# A nanobody on the helical face of CsoR

The surface that this nanobody covers on CsoR, a copper-sensing transcriptional repressor, is largely helical. Arginines project from one part of it, while another is lined with glycine, alanine and valine.

Target sequence: MTTASEEEIRKVVNRLKRARGQLSAVIDAMETEADCRDVVIQLAAVGKAIDRAGFAVISTALRTCVSSDEQTDEDAPTLAELEKLFLTLA

Starting nanobody: QVQLVESGGGLVQSGDSLRLSCTASGRILSNNIVGWYRQAPGKRRELVADIFALGFTYYADSVKGRFTISRDNTKDTVYLQMNSLKPEDTAVYYCNALIESTGEEYWGKGTQVTVSS

The two are predicted to dock like this:
């Protein structure tokens, strides 16, 4: 892994850790009979946070796979296009 | 543009309390995720506490029960009340705001907290 790739993964891991903390707060609230509406709103926010991290994980993995010198050039351009499409689907 | 400013740091003795404050231009601390991070010398910055929308909170295990994060939406201010301070709490403390809708993050410059035994 290059230094830039390591930093990107580290940022994603931090985003996931933050989402895990948010989910923990939601679970605790559900166990203590918190306002149902507030819990649903927070759970939806957790889902969005996980989805954003998921797109970043997929993007990083695709760039790592495409950057390997072991690949031939046969279909390399389509991978770059797929990465772009994944980033725009959010 | 958006500036986060921490205050309330200082030198205290073990067992003392401190309250940190974070304020922002642009009124971004209300209804967004705001957290306190800390970084001790030679260590990575670590998440200490988060406050989410609607008052939900999270604490790192090392501070749970001793630290309390809170928000005053009328002042666009987030606080970290630090009780029963220990020398291992010595660090630069940073305020971070994360705009959930856009994923944008803003960091303050940090405030030093030093706890002597």
């Amino acid at each position: 892994m290059t230094t830039a790739s390591e930093e990107e993964i580290r940022k994603v891991v931090n985003r996931l850790k933050r989402a895990r903390g948010q989910l923990s707060a939601v679970i605790d609230a559900m166990e203590t009979e918190a306002d149902c509406r507030d819990v649903v709103i927070q759970l939806a926010a957790v889902g969005k946070a996980i989805d954003r991290a998921g797109f970043a994980v997929i993007s990083t993995a695709l760039r790592t796979c495409v950057s390997s010198d072991e690949q031939t050039d046969e279909d390399a351009p389509t991978l770059a296009e797929l990465e772009k499409l994944f980033l725009t689907l959010a | 543009q958006v500036q986060l400013v921490e205050s309330g740091g200082g030198l205290v003795q073990s067992g003392d309390s401190l309250r940190l404050s974070c304020t922002a231009s642009g009124r971004i601390l209300s209804n967004n995720i705001v957290g306190w991070y800390r970084q001790a010398p030679g260590k990575r910055r670590e998440l200490v506490a988060d406050i989410f929308a609607l008052g939900f909170t999270y604490y790192a295990d090392s501070v749970k029960g001793r630290f309390t994060i809170s928000r005053d939406n009328t002042k666009d201010t987030v606080y970290l009340q630090m009780n029963s301070l220990k020398p291992e709490d010595t660090a630069v403390y940073y305020c971070n705001a994360l705009i959930e809708s856009t994923g944008e993050e803003y960091w303050g410059k940090g405030t030093q907290v030093t706890v002597s035994s």

Residues are numbered sequentially along each chain, without an antibody numbering scheme. All structures and binding changes described here are computational predictions, not observations.

At the outset, the target's R18 is surrounded by the binder's Y37, D50, N96, L98 and E105. The binder's CDR2 loop lies across the target's small side chains, and the CDR3 backbone hydrogen-bonds to target R15 and R52. Each candidate makes changes to the template, meaning the best design so far, and is compared with it.

## F52→Q and S101→Y

The binder's F52, in CDR2, rests on target G21 and Q22, while S101, in CDR3, hydrogen-bonds through its backbone to target R52. In silico, affinity falls far below the template's with F52→Q and S101→Y. No reliable pose emerges, and this candidate alone cannot separate the two effects.

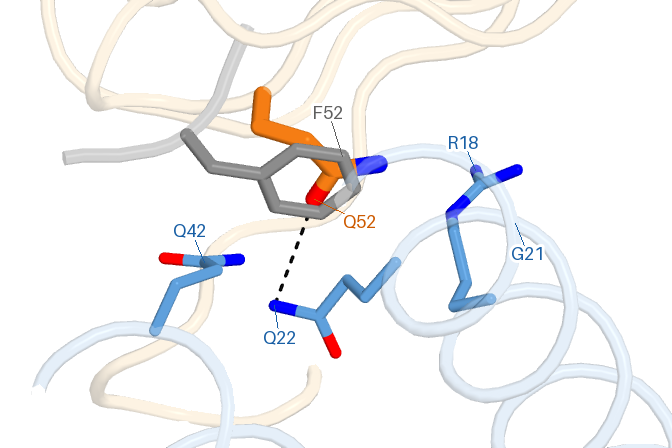
F52→Q beside target R18, G21, Q22 and Q42, with the old side chain gray, the new one orange and target residues blue. Dashes in these pictures mark polar contacts in a single prediction; a bond that most other predictions lack is treated as absent in the text.

## I33→P and I99→D

I33, in CDR1, only grazes target R18 and Q22, and I99, in CDR3, makes no lasting contact. With I33→P and I99→D, the binder is expected to bind about as strongly as before, and the template stays. P33 settles against target R18 and D99 finds no partner. Binder F52 and Y58 gain contacts while Y37 and S101 lose theirs, perhaps an even trade.

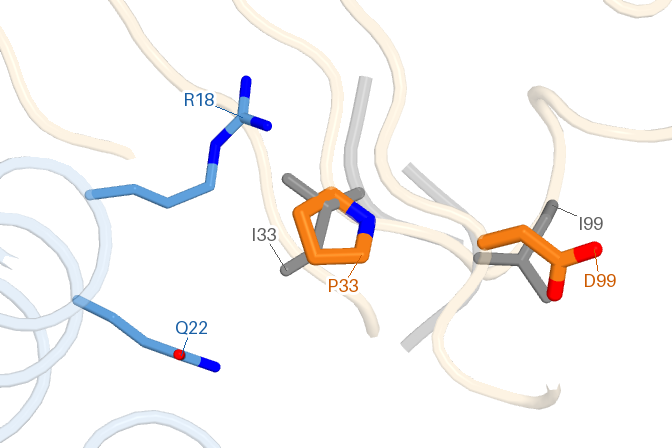
I33→P and I99→D, with target R18 and Q22.

## V34→I, E100→R and G103→K

V34, in CDR1, brushes target R18, while the backbones of E100 and G103, in CDR3, bond to target R52 and R15 respectively. Owing to V34→I, E100→R and G103→K, the modelled complex weakens greatly. Its pose is uncertain, but two new positive charges near target arginines are plausibly repelled.

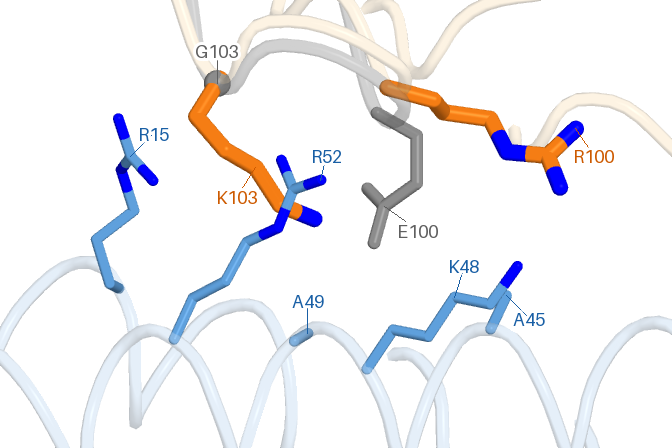
G103→K and E100→R laid onto the template's pose, with target R15, K48 and R52.

## I33→L

This change moves a branch in the side chain that skims target R18 and Q22. Carrying I33→L, the binder is predicted to bind worse than the template. No dependable pose results, and such light contacts do not explain the loss, especially as proline was tolerated here alongside I99→D.

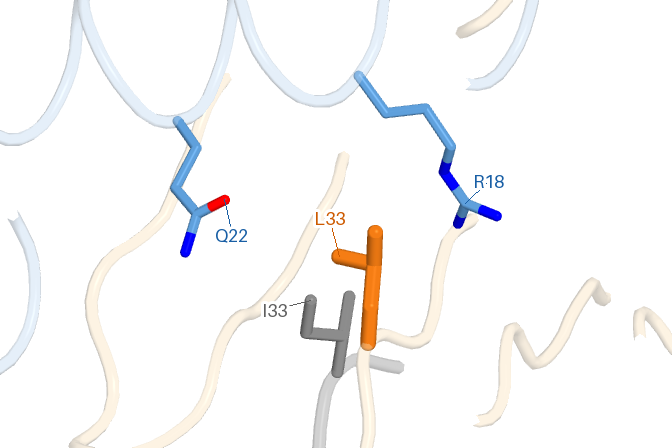
I33→L, with target R18 and Q22.

## F56→L and S101→Q

F56, in CDR2, fills a patch formed by target A25, V26, A29, D38, V39 and Q42, and the S101 backbone bonds to target R52. Against the template, F56→L with S101→Q is predicted to make a poorer binder. The pose is unresolved. Leucine may cover too little of the patch, though the glutamine could also contribute.

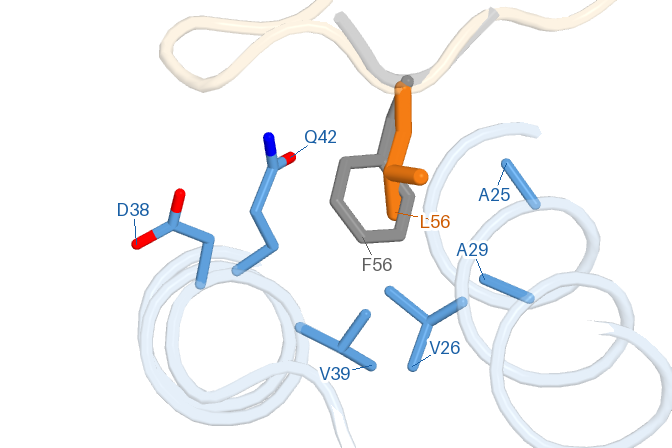
F56→L, with target A25, V26, A29, D38, V39 and Q42.

## D50→N, F52→I and L54→P

All three positions lie in CDR2. D50 forms a salt bridge with target R18, F52 covers target G21 and Q22, and L54 touches target D38 and I41. Affinity with D50→N, F52→I and L54→P is estimated to be far lower than the template's. The model cannot place this binder confidently. The lost charge, the lost ring and a proline-constrained loop are all possible causes.

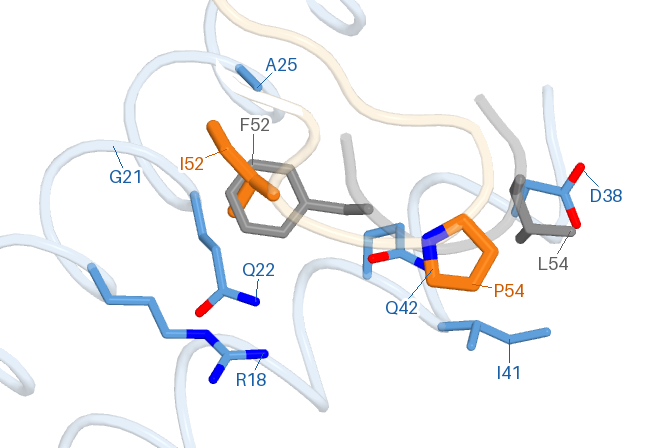
F52→I and L54→P, with target R18, G21, Q22, D38 and I41.

## F52→Q

Here the ring over target G21 and Q22 is replaced on its own. In silico, the F52→Q variant's affinity declines sharply, with no reliable pose. This change therefore suffices for a loss like that seen alongside S101→Y. Glycine leaves a flat spot on a helix, which a ring probably covers better than a flexible amide.

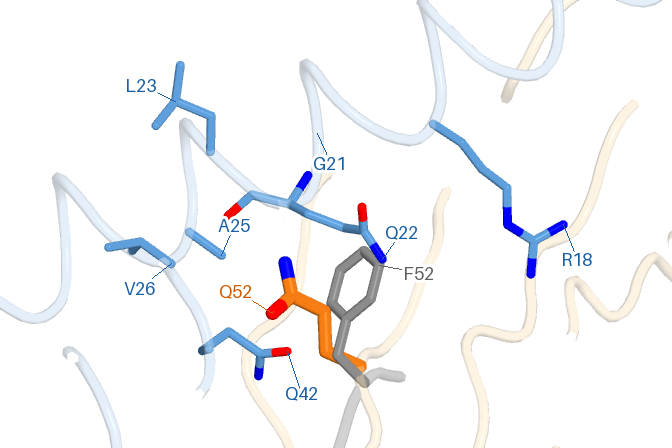
F52→Q, with target R18, G21, Q22 and A25.

## F56→V

Valine replaces the ring that spans the patch around target A25 and V39. With F56→V, the binder is expected to bind less strongly. Its pose is uncertain, but the result echoes the leucine candidate and suggests that this patch needs bulk as well as nonpolar character.

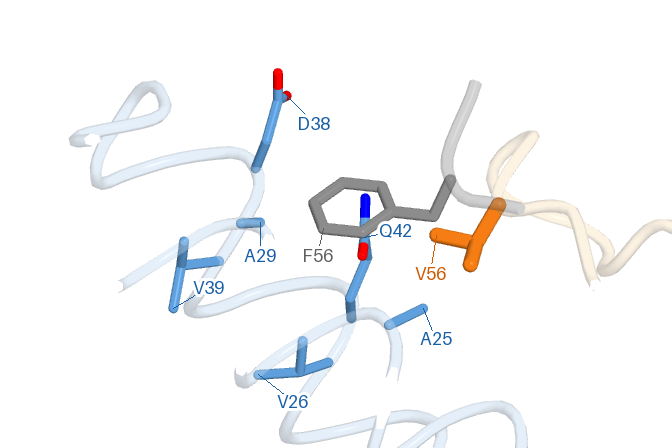
F56→V, with target A25, V26, A29, D38, V39 and Q42.

## G103→D

G103 has no side chain and meets target R15 through a backbone hydrogen bond. Owing to G103→D, the modelled complex strengthens, and this candidate becomes the template. D103 keeps that bond, adds a salt bridge to target R15 and leans on target R52. A carboxylate between two arginines likely outweighs the loss of binder Y37's hydrogen bond to target R18.

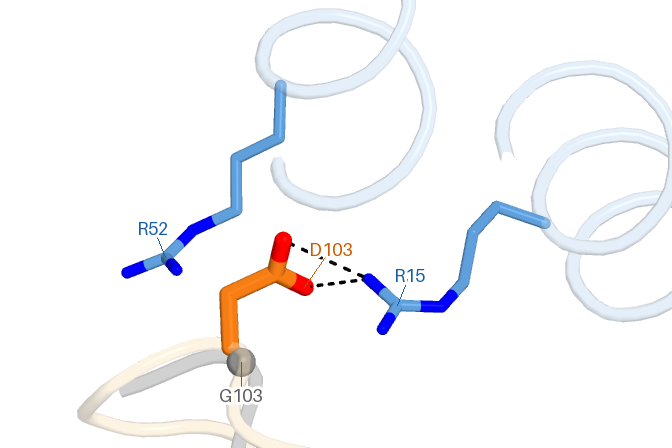
G103→D, with target R15 and R52.

## F52→S and A53→S

F52 lies on target G21 and Q22, and the backbone of its neighbor A53 bonds to target Q42. Carrying F52→S and A53→S, the binder is predicted to bind worse than the template. S52 now hydrogen-bonds to target Q42 and binder D50 to target Q22, while S53 has no stable contact. The new polar bonds apparently fail to repay the lost packing.

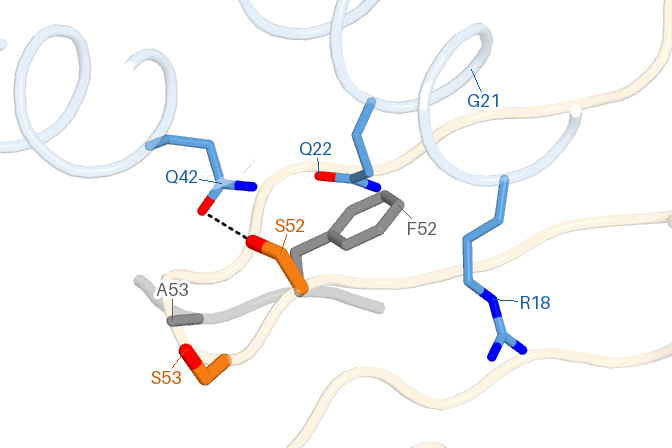
F52→S and A53→S, with target R18, G21, Q22 and Q42.

## S101→M

In the current template, S101 makes only glancing contact with target R52. S101→M is predicted to leave binding essentially unchanged, and it is not kept. Methionine touches that arginine just as lightly, so its extra length seems to find nothing to grip.

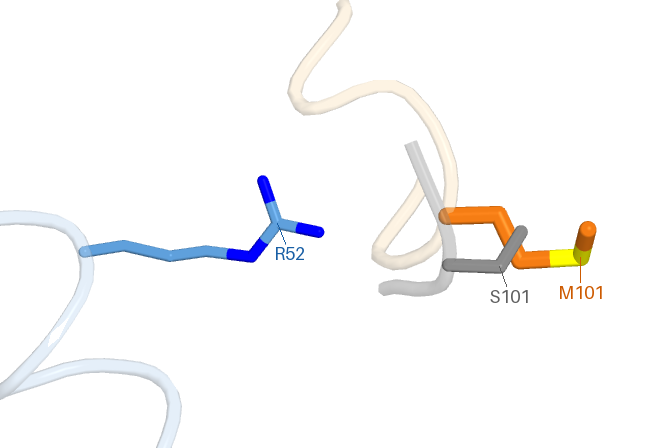
S101→M, with target R52.

## Y58→G

Y58, at the end of CDR2, lies against target G21. The Y58→G variant's affinity is estimated to be far lower than the template's, and no convincing pose is found. Removing the side chain may uncover the target helix in this pose, or glycine may loosen the strand that supports CDR2.

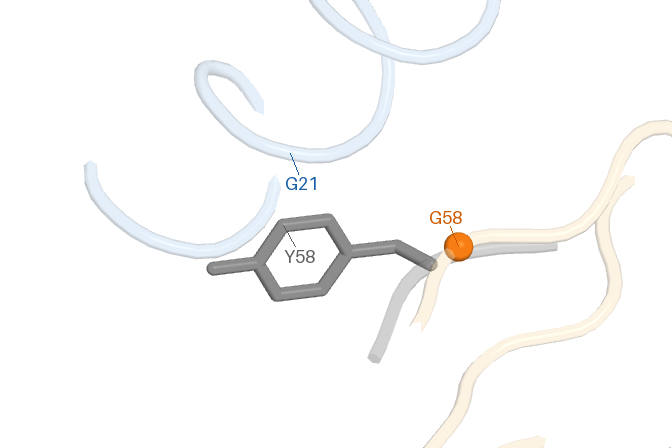
Y58→G, with target G21.

## A53→Y, F56→Y and E100→Q

The backbones of A53 and E100 bond to target Q42 and R52 respectively, and F56 occupies the patch around target A25 and V39. In silico, affinity improves with A53→Y, F56→Y and E100→Q, and all three enter the template.

The pose shifts. Y53 takes over much of the patch, touching target A25, V26, A29, D38 and Q42, and its backbone bonds to target Q22. Y56 moves onto target S24 and A25. Q100 keeps the backbone bond and adds packing on target Q22 and A49. Binder L54 leaves target D38 and I41. Two rings where there was one may cover the helix more fully, but no single change can take the credit.

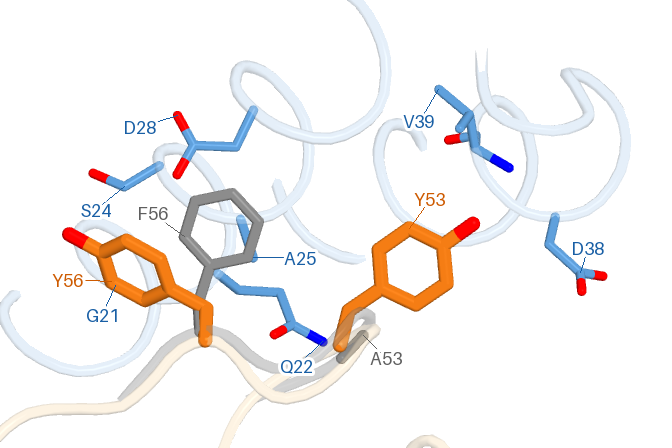
F56→Y and A53→Y, with the old binder laid onto the new pose beside target Q22, S24, A25, D38 and V39.

## Y53→Q and N96→K

Y53 now fills the nonpolar patch, and N96, in CDR3, hydrogen-bonds to target R18. With Y53→Q and N96→K, the binder is expected to bind much less strongly. No trustworthy pose remains. Either stripping the ring from the patch or placing a lysine beside an arginine could be responsible.

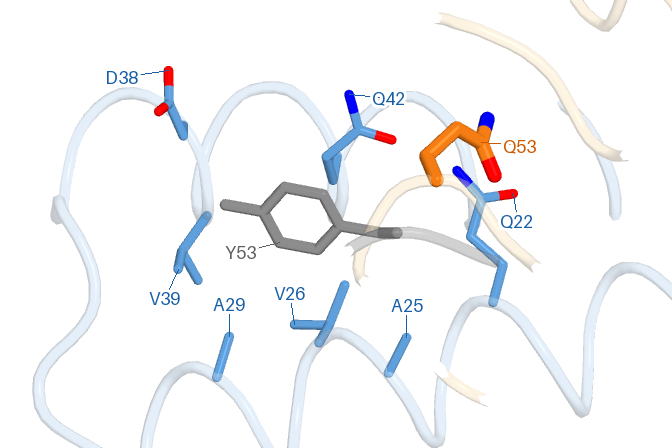
Y53→Q, with target Q22, A25, V26, A29, D38, V39 and Q42.

## Y58→V and T102→E

Since the shift, Y58 has no persistent target contact, while T102, in CDR3, just reaches target R52. Owing to Y58→V and T102→E, the modelled complex strengthens, and both are carried forward. E102 forms a salt bridge with target K48, binder S101 gains contact with target A45, and V58 stays clear of the target. The charge pair is the likelier cause, though it is not tested alone. Unlike the earlier glycine, valine suits a strand, and it replaces a ring that is already disengaged.

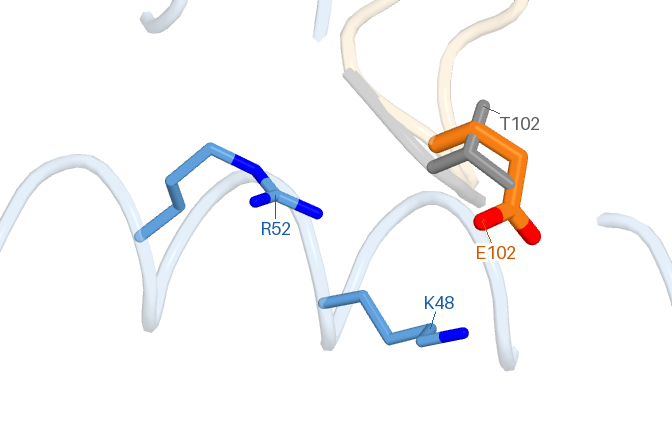
T102→E, with target K48 and R52.

## F52→I and L54→I

F52 now contacts target R18 as well as G21 and Q22, and L54 touches target A29. Against the template, F52→I with L54→I is predicted to make a much poorer binder. I54 adds contacts with target A25 and D28, but I52 no longer packs against target R18. The bonds from binder Y53 to target Q22 and binder E102 to target K48 also disappear. The ring may help seat the whole interface, although the two changes are not separated.

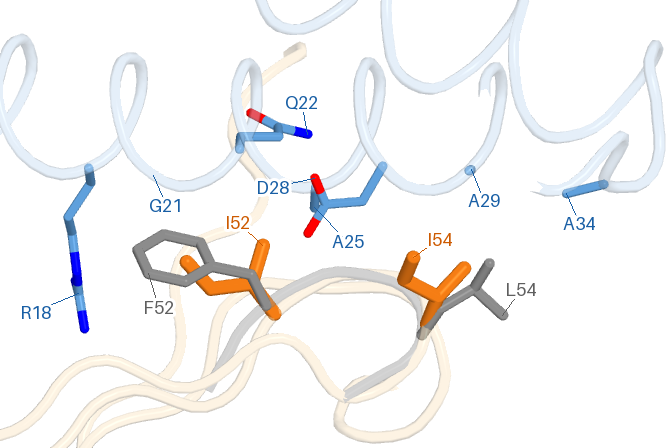
F52→I and L54→I, with target R18, G21, Q22, A25, D28 and A29.

## D103→K

D103 pairs with target R15 and rests against target R52. Carrying D103→K, the binder is predicted to bind far worse than the template. Lysine still touches target R52, but the salt bridge is gone and binder Q100 loses its packing. Together with the gain from aspartate, this points to charge as the deciding property here.

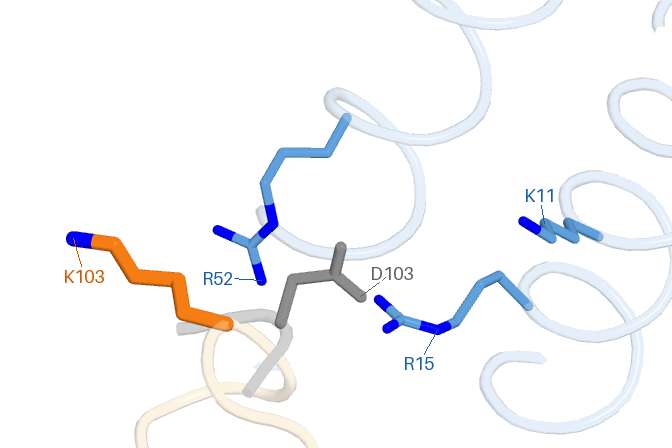
D103→K, with target K11, R15 and R52.

## F52→L

Leucine replaces the ring over target R18, G21 and Q22 with a branched nonpolar side chain. The F52→L variant's affinity is estimated to be far lower than the template's, and its pose is uncertain. Hydrophobicity alone seems insufficient, which suggests that the ring's broad, flat shape matters.

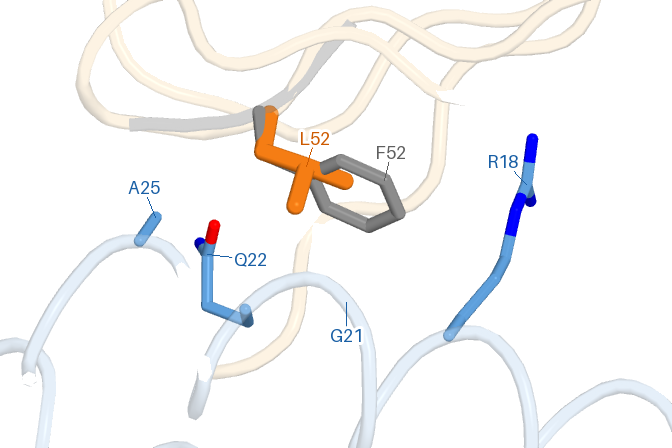
F52→L laid onto the template's pose, with target R18, G21, Q22 and A25.

## The resulting design

The best design carries A53→Y, F56→Y, Y58→V, E100→Q, T102→E and G103→D. It is predicted to bind far better than the starting nanobody, and its interface is modelled with moderate confidence.

Final nanobody: QVQLVESGGGLVQSGDSLRLSCTASGRILSNNIVGWYRQAPGKRRELVADIFYLGYTVYADSVKGRFTISRDNTKDTVYLQMNSLKPEDTAVYYCNALIQSEDEEYWGKGTQVTVSS

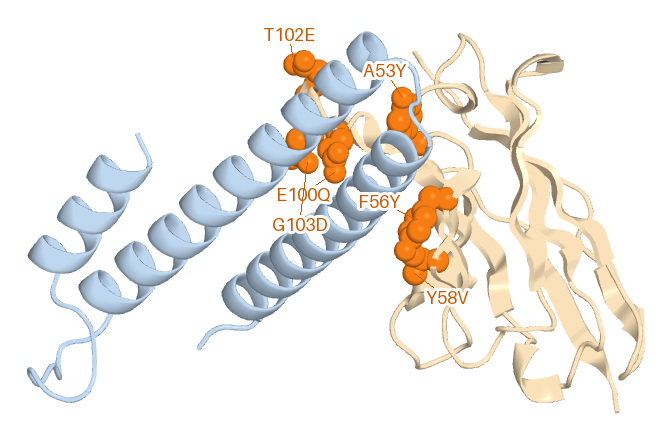
The whole final complex, with the target pale blue, the binder pale orange and side chains that differ from the start as orange spheres.

## What this target wants from a binder

The predictions favor aromatic rings in CDR2. Binder F52 covers target R18, G21 and Q22, and every candidate that replaces it fares worse. The patch around target A25, V26, A29 and V39 also appears to need a ring, supplied first by F56 and then by Y53, with Y56 alongside.

They also favor acidic side chains facing the target's basic ones. Binder D103 pairs with target R15, E102 with K48, D50 with R18, and E105 with both R15 and R18. The evidence is strongest at position 103, where single changes test both charges. An acid with no partner, such as D99, brings no evident benefit.

The changes to avoid, on these predictions, are smaller aliphatic or polar replacements for the engaged rings, positive charges in CDR3 near the target's arginines, leucine at binder position 33 and glycine at 58.